An arginine on a helix of the YokE-like PH domain-containing protein stood out in a site rich in basic side chains. The starting design, a 65-residue minibinder, met it with a salt bridge, side-chain packing and a hydrogen bond to its backbone.

Target: MQDKFSTRKVLANLKYPVRYKRFSKIFKRIKKSERRFFIKLLKVICKDIKNNELIYFASYSQINLNQSGLFLLLDDRIILIHSKPKSKRKYYDIIPYRNVEDVDFEKQEESYGNLFLKVNREHLSDKSYTIRMIKNDDLPEMTQFIRIKISEN

Starting design: DDFNVDDFNVDDFDEDELHDELVIAFFQYKPDGSVSELNEFLAEFMKLGKEDQNEKVRRILRELQ

Modelled complex:
């Protein structure tokens, strides 16, 4: 049937910032065949986000190689939660802005591009993320938002 | 989970919530829709009076059933 990508379009076109309570309810309204994947992701992150916290940007993205999930920008931290297709294993990172060493972006053809994060980890080597399938028009604004948050933290 | 089409009312939403509900409805109805088509839909919707807004969304959602 038509489109596994409709959730990506919905998330890319919401009116941000959005409170987490409302954000989480959106996934009850998306196409039924897509709900189970996202509800499983939300069950993991809901323990670390309060209902009235604001999400300033969100995307349904491909993270690093082939892992799909959510990239969320909150007031004081970034949340990444993603998994490989048909895998039960989830990768879950909460990244305070003070740990972000660098952020950059690259627009690509066909409306969607990439955001790059370099993250310092206490007592560990740095970690890099390539976050793909972010709407091209959002990339400068998301990158600027992160840079401002780095300077404030 | 139990979204009843006939219960849709624009008065239940603030302006940002209504925007997001319209985005959800549009892409469910037209999964191949472009952002340009979404923006046209939103602009035309905002010109309508409340009862016309309610009927337009209810009609779209009924067609999804």
């Amino acid at each position: 049937m038509q489109d596994k990508f409709s959730t990506r379009k919905v998330l890319a076109n919401l009116k941000y910032p959005v409170r987490y309570k409302r954000f989480s309810k959106i996934f009850k309204r998306i196409k039924k065949s897509e709900r189970r994947f996202f509800i499983k992701l939300l069950k993991v992150i809901c323990k670390d986000i309060k209902n009235n916290e604001l999400i300033y940007f969100a995307s349904y993205s491909q993270i690093n190689l082939n892992q799909s999930g959510l990239f969320l920008l909150l007031d004081d931290r970034i949340i990444l939660i993603h998994s490989k297709p048909k895998s039960k294993r989830k990768y879950y990172d909460i990244i305070p802005y003070r740990n972000v060493e660098d952020v950059d972006f690259e627009k690509q053809e066909e409306s969607y591009g990439n955001l790059f994060l370099k993250v310092n980890r206490e007592h560990l080597s740095d970690k890099s993320y390539t976050i793909r399938m972010i709407k091209n028009d959002d990339l400068p604004e998301m990158t600027q938002f992160i840079r401002i948050k780095i300077s404030e933290n | 989970d139990d979204f009843n089409v006939d219960d849709f009312n624009v008065d239940d939403f603030d302006e940002d919530e209504l925007h997001d509900e319209l985005v959800i409805a549009f892409f469910q109805y037209k999964p191949d829709g472009s952002v340009s088509e979404l923006n046209e839909f939103l602009a035309e919707f905002m010109k309508l009076g409340k009862e016309d807004q309610n009927e337009k969304v209810r009609r779209i959602l009924r067609e999804l059933q």

All structures and effects on binding described here were computed, not measured. That arginine was target R29, and the binder's first helix ran past it, also touching target K9, V10, N13, L14, K15, R22 and I26. Each mutant was made from, and compared with, the best design so far, called the working design.

H19->W, in the binder's first helix, was expected to hurt. The histidine had hydrogen-bonded to the backbone of target N13 and packed against target K15, whereas the mutant could not be placed reliably. The larger indole may have been unable to offer its NH in the same geometry. H19 stayed.

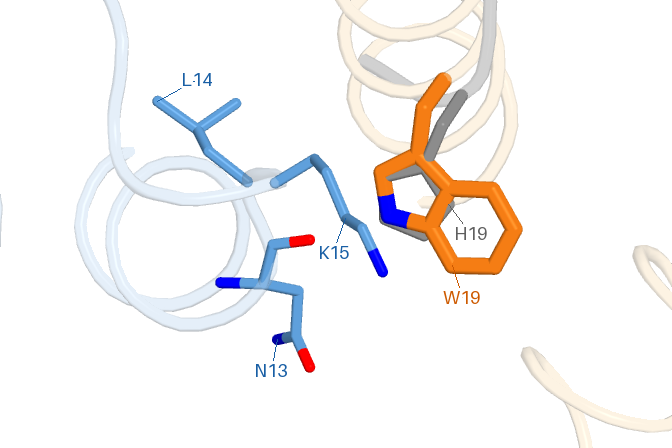
H19->W is overlaid on the earlier pose near target N13, L14 and K15, with the old side chain gray, the new one orange and target residues blue. In every panel, a dashed line is a polar contact in that particular model; the text follows the consensus of the predictions, so the two can differ.

Together, I24->V and L42->I were predicted to stabilize the complex, and both entered the working design. In the first helix, I24 had rested on target I26 and R29, while valine here kept only R29. Position 42, in the second helix, had no consistent target contact either way. The pose shifted: binder E21 now packed against target R29, and binder Q28 lay against target I30 and hydrogen-bonded to the backbone of target K31. A smaller side chain at 24 may have let the helix settle differently, but neither mutation was tested alone.

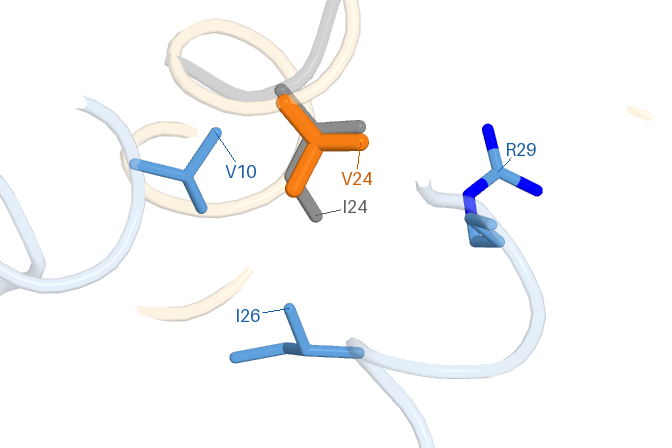
I24->V is shown with target V10, I26 and R29.

P31->G was predicted to destabilize the complex severely and was dropped. This proline, in the loop after the first helix, had used its backbone to hydrogen-bond with target K9. With glycine, no dependable binding mode emerged. Glycine has the same carbonyl, so the likely loss was the rigidity that held it in position.

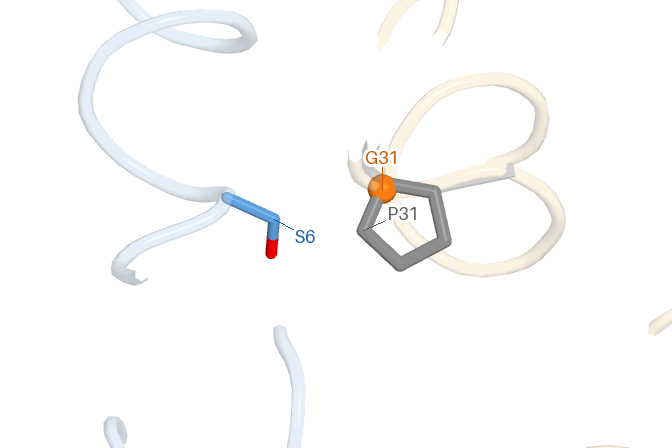
P31->G is overlaid on the earlier pose near target S6.

In the third helix, L61->F was expected to help, and it was kept. Leucine had made no lasting contact with the target, but phenylalanine packed against target R29, and binder F13 gained a contact with target R22. Aromatic rings suit arginine because they can lie against its flat guanidinium group or its aliphatic stem, which plausibly explained the gain.

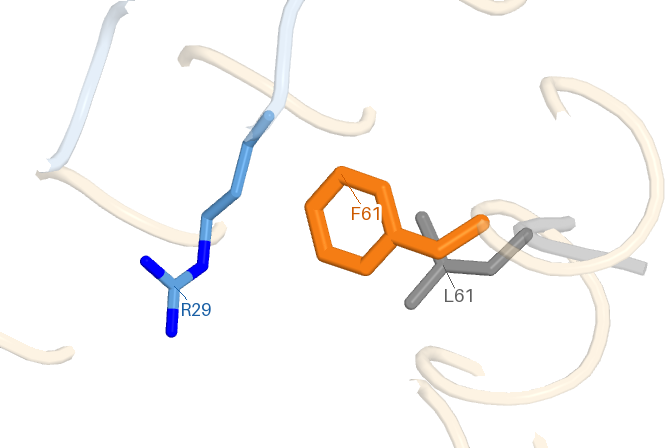
L61->F is shown with target R29.

V57->L, in the same helix, was also predicted to stabilize the complex and joined the working design. Neither side chain touched the target consistently, but binder L64 now packed against target K31. Leucine favors helices more than valine does and may have steadied this part of the binder.

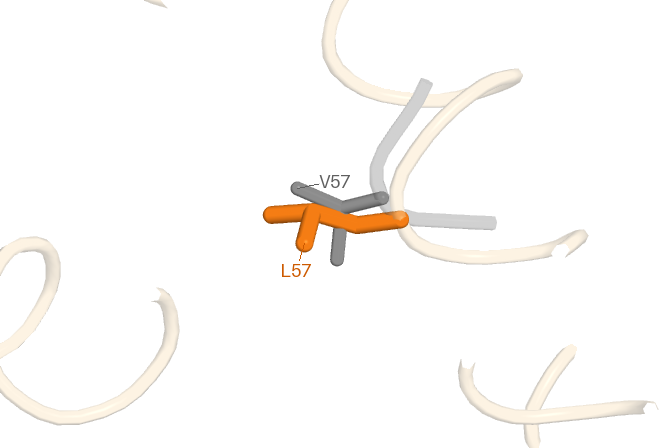
V57->L is shown, with no target residue close enough to draw.

The pair D16->S and D20->S was expected to hurt badly and was discarded. Both aspartates, in the first helix, had packed against target K15, and D20 also touched target L14 and hydrogen-bonded to the K15 backbone. The mutant's placement was uncertain. Serine is shorter and uncharged, so it probably lost both reach and attraction to the basic surface, though the two mutations could not be weighed separately.

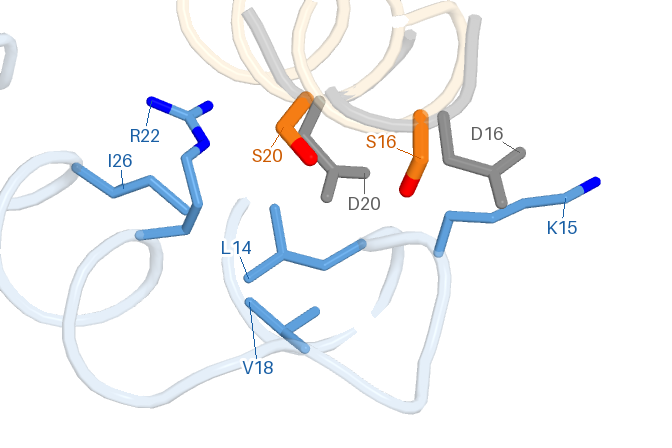
D20->S and D16->S are overlaid on the earlier pose near target L14, K15, V18, R22 and I26.

Tried again on the updated working design, P31->G was once more predicted to be strongly destabilizing. The proline's backbone bond to target K9 gave way to an unresolved pose, again suggesting that the loop needed its stiffness. Proline was retained.

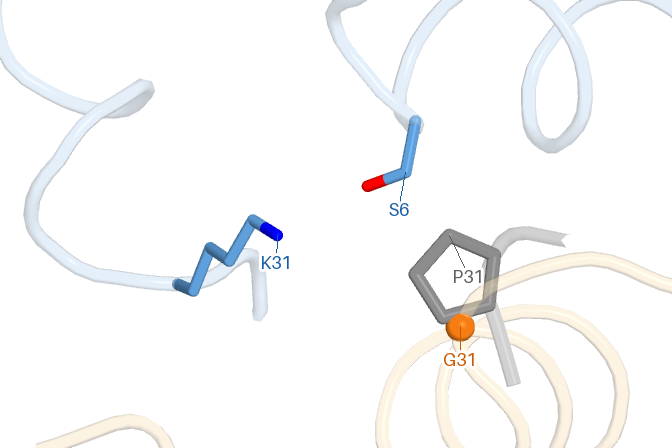
P31->G is overlaid on the earlier pose near target S6 and K31.

F13->W, in the binder's N-terminal loop, was expected to hurt greatly and was not kept. Phenylalanine had packed against target R22, but the tryptophan mutant found no convincing position on the target. Although tryptophan often pairs well with arginine, its larger ring system may not have fitted here.

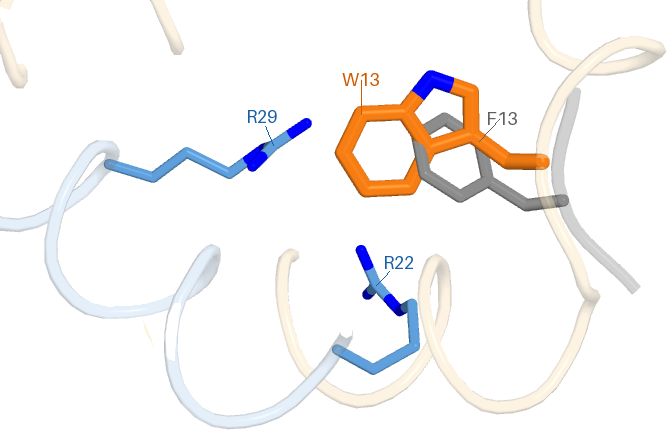
F13->W is overlaid on the earlier pose near target R22 and R29.

A large destabilization was predicted for E21->M, which was set aside. By then this first-helix glutamate formed salt bridges with target R22 and R29 and also packed against R29. The methionine mutant lacked a trustworthy pose. Methionine offers similar length without the charge, so the carboxylate was probably what mattered between the arginines.

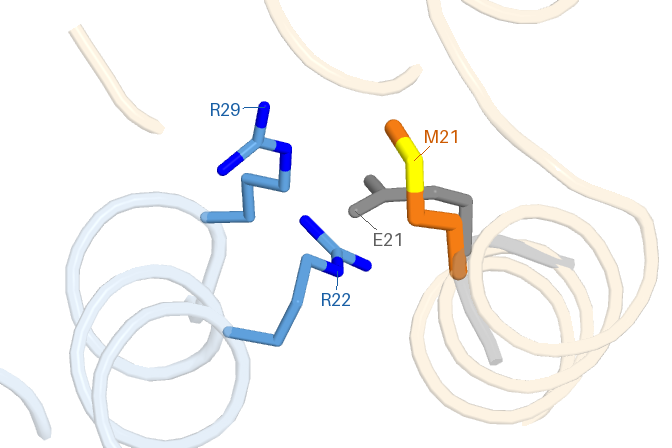
E21->M is overlaid on the earlier pose near target R22 and R29.

F3->L with F13->L, both in the N-terminal loop, was expected to hurt, and the phenylalanines stayed. Leucine at 3 still packed against target R29, but leucine at 13 only grazed target R22. Binder F8 gained a contact with R29, while binder L64 lost its contact with target K31. Poorer coverage of R22 was a plausible cause, although the pairing left this unproven.

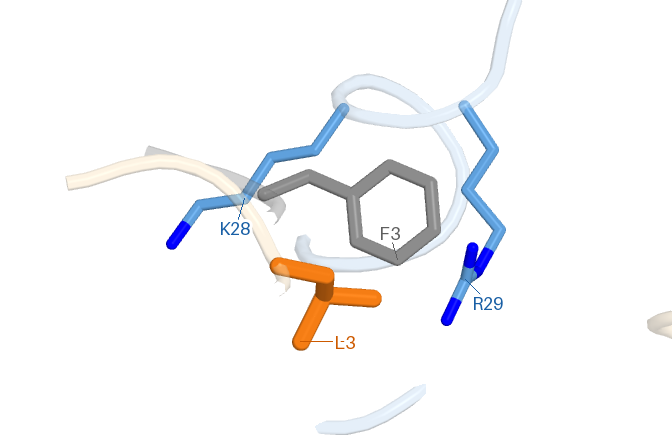
F3->L is shown with target K28 and R29.

K30->Y, in the loop after the first helix, was predicted to stabilize the complex and was carried forward. Neither residue had a persistent target contact, so the contacts did not explain the result. Removing a positive charge from a binder facing a basic site may have contributed.

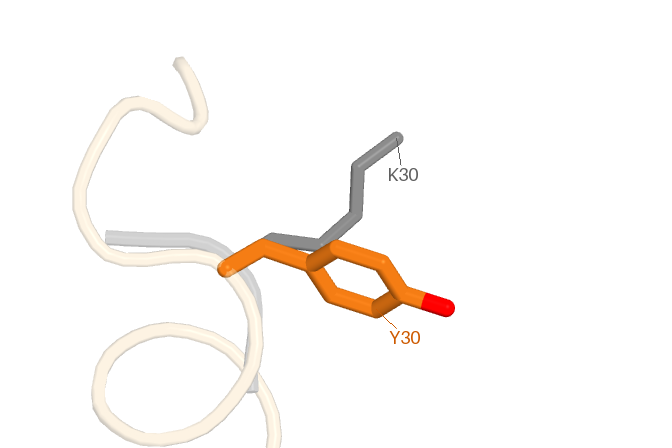
K30->Y is shown, with no target residue close enough to draw.

E15->S and Y29->K, at opposite ends of the first helix, were together expected to help, and both passed into the working design. Neither position engaged the target steadily before or after, leaving the gain unexplained. The pair made the binder less negative, which argued against net charge as a sufficient guide.

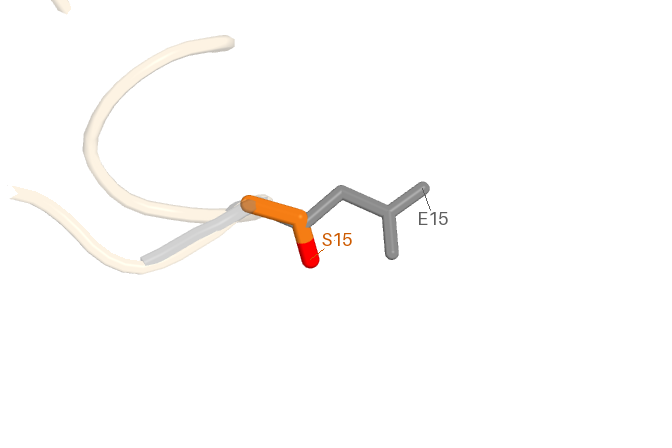
E15->S is shown, with no target residue close enough to draw.

Combining D11->S with H19->Y was predicted to destabilize the complex sharply, and neither was adopted. Position 11, in the N-terminal loop, had no regular target contact in either form. Tyrosine at 19 lost the histidine's bond to the backbone of target N13 and its packing on target K15. The pose moved, and binder D1 lost its backbone hydrogen bond to target K28. The lost contacts pointed toward position 19, without clearing D11->S.

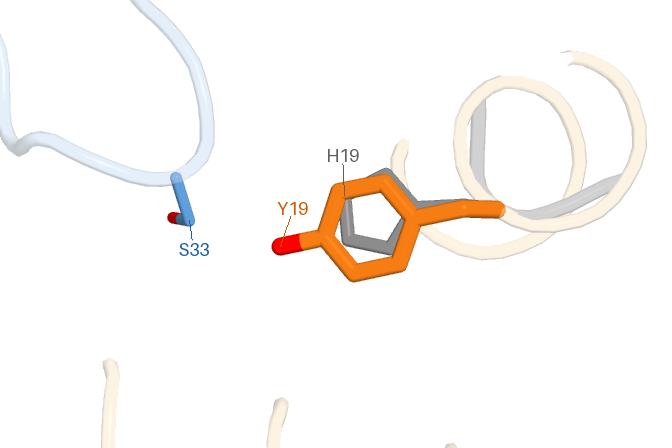
H19->Y is shown near target S33, with the old binder overlaid on the new pose.

H19->Y paired with P31->G was expected to hurt severely and was rejected. The original residues had bonded to the backbone of target N13 and to target K9, respectively, and the mutant had no credible pose. Since P31->G had been very damaging alone, this said little more about the tyrosine.

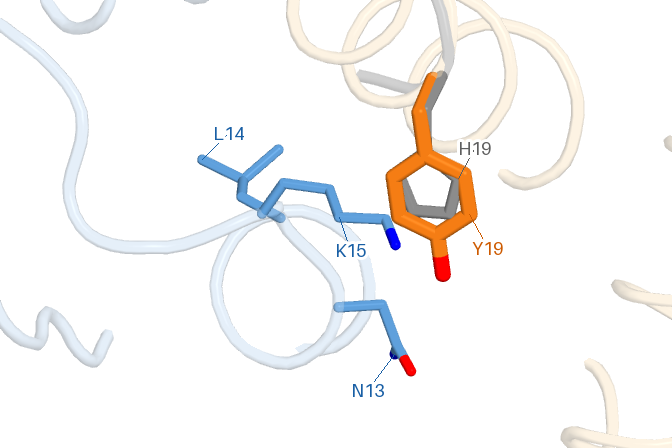
H19->Y is overlaid on the earlier pose near target N13, L14 and K15.

D32->K was predicted to leave stability about the same, so the working design was unchanged. Both side chains at this loop position only brushed target K9. The tolerance of a charge reversal suggested that the aspartate made no important ion pair.

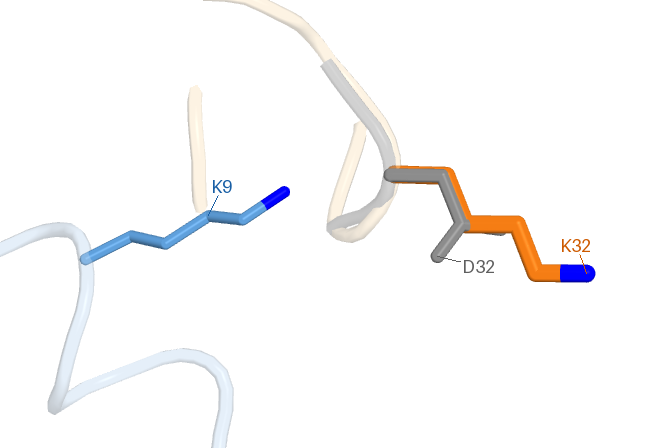
D32->K is shown with target K9.

H19->K was expected to do considerable harm and was not taken up. In place of the histidine's contacts with target N13 and K15, there was no well-defined pose. Lysine can donate hydrogen bonds, but it is flexible and would bring a positive charge close to K15. Considered with the tryptophan and tyrosine mutants, this suggested a need for histidine's compact shape and precisely placed donor.

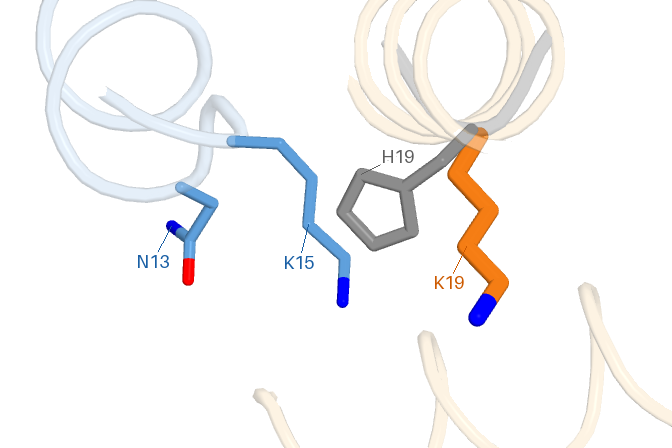
H19->K is overlaid on the earlier pose near target N13 and K15.

Little change was predicted for D32->A, and the aspartate remained. Alanine likewise made only glancing contact with target K9, and a new contact between binder P31 and target S6 brought no clear benefit. The side chain at 32 appeared to contribute little.

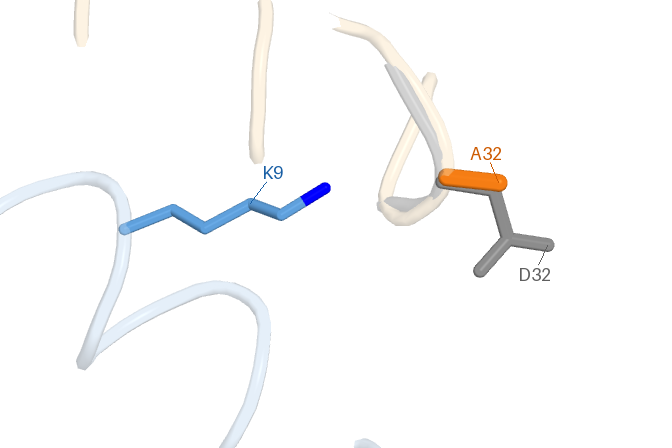
D32->A is shown with target K9.

F27->E was predicted to destabilize the complex heavily and was discarded. The ring, in the first helix, had packed against target K9, V10 and N13, and without it the binder could not be positioned with confidence. Despite the nearby lysine, this patch seemed to need nonpolar coverage, and a carboxylate against V10 would be costly to bury.

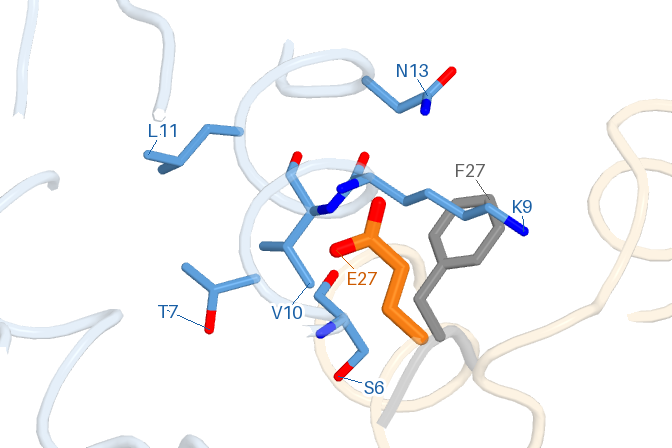
F27->E is overlaid on the earlier pose near target S6, T7, K9, V10, L11 and N13.

The best design overall carried E15->S, I24->V, Y29->K, K30->Y, L42->I, V57->L and L61->F. It was predicted to form a far more stable complex than the starting design, with a confidently modelled interface.

Final design: DDFNVDDFNVDDFDSDELHDELVVAFFQKYPDGSVSELNEFIAEFMKLGKEDQNEKLRRIFRELQ

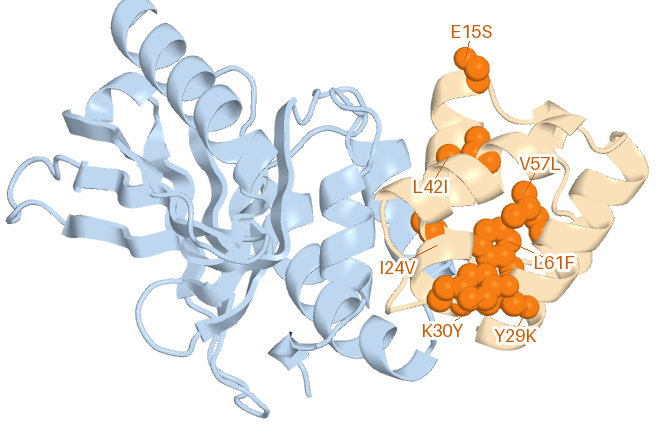
The final complex is shown with the target pale blue, the binder pale orange and the side chains that differ from the start as orange spheres.

The predictions favored a binder that met this target's arginines with both charge and flat surfaces: a glutamate at 21 between target R22 and R29, and phenylalanines at 13 and 61 against them. At the target's N13 to K15 stretch, they favored histidine at 19 and the aspartates at 16 and 20, the latter tested only as a pair. Near target K9 and V10, they favored a nonpolar ring at 27 and a rigid proline at 31. Valine at 24 covered target I26 and R29 in the final model, with binder Q28 and L64 extending the interface to target K31.

The changes to avoid, by these predictions, were bulkier rings at 13 or 19, lysine at 19, glycine at 31, a charge at 27, and loss of the carboxylate at 21 or the pair at 16 and 20. Position 32 tolerated both replacements, and positions without direct contact, such as 30 and 57, offered room for predicted gains.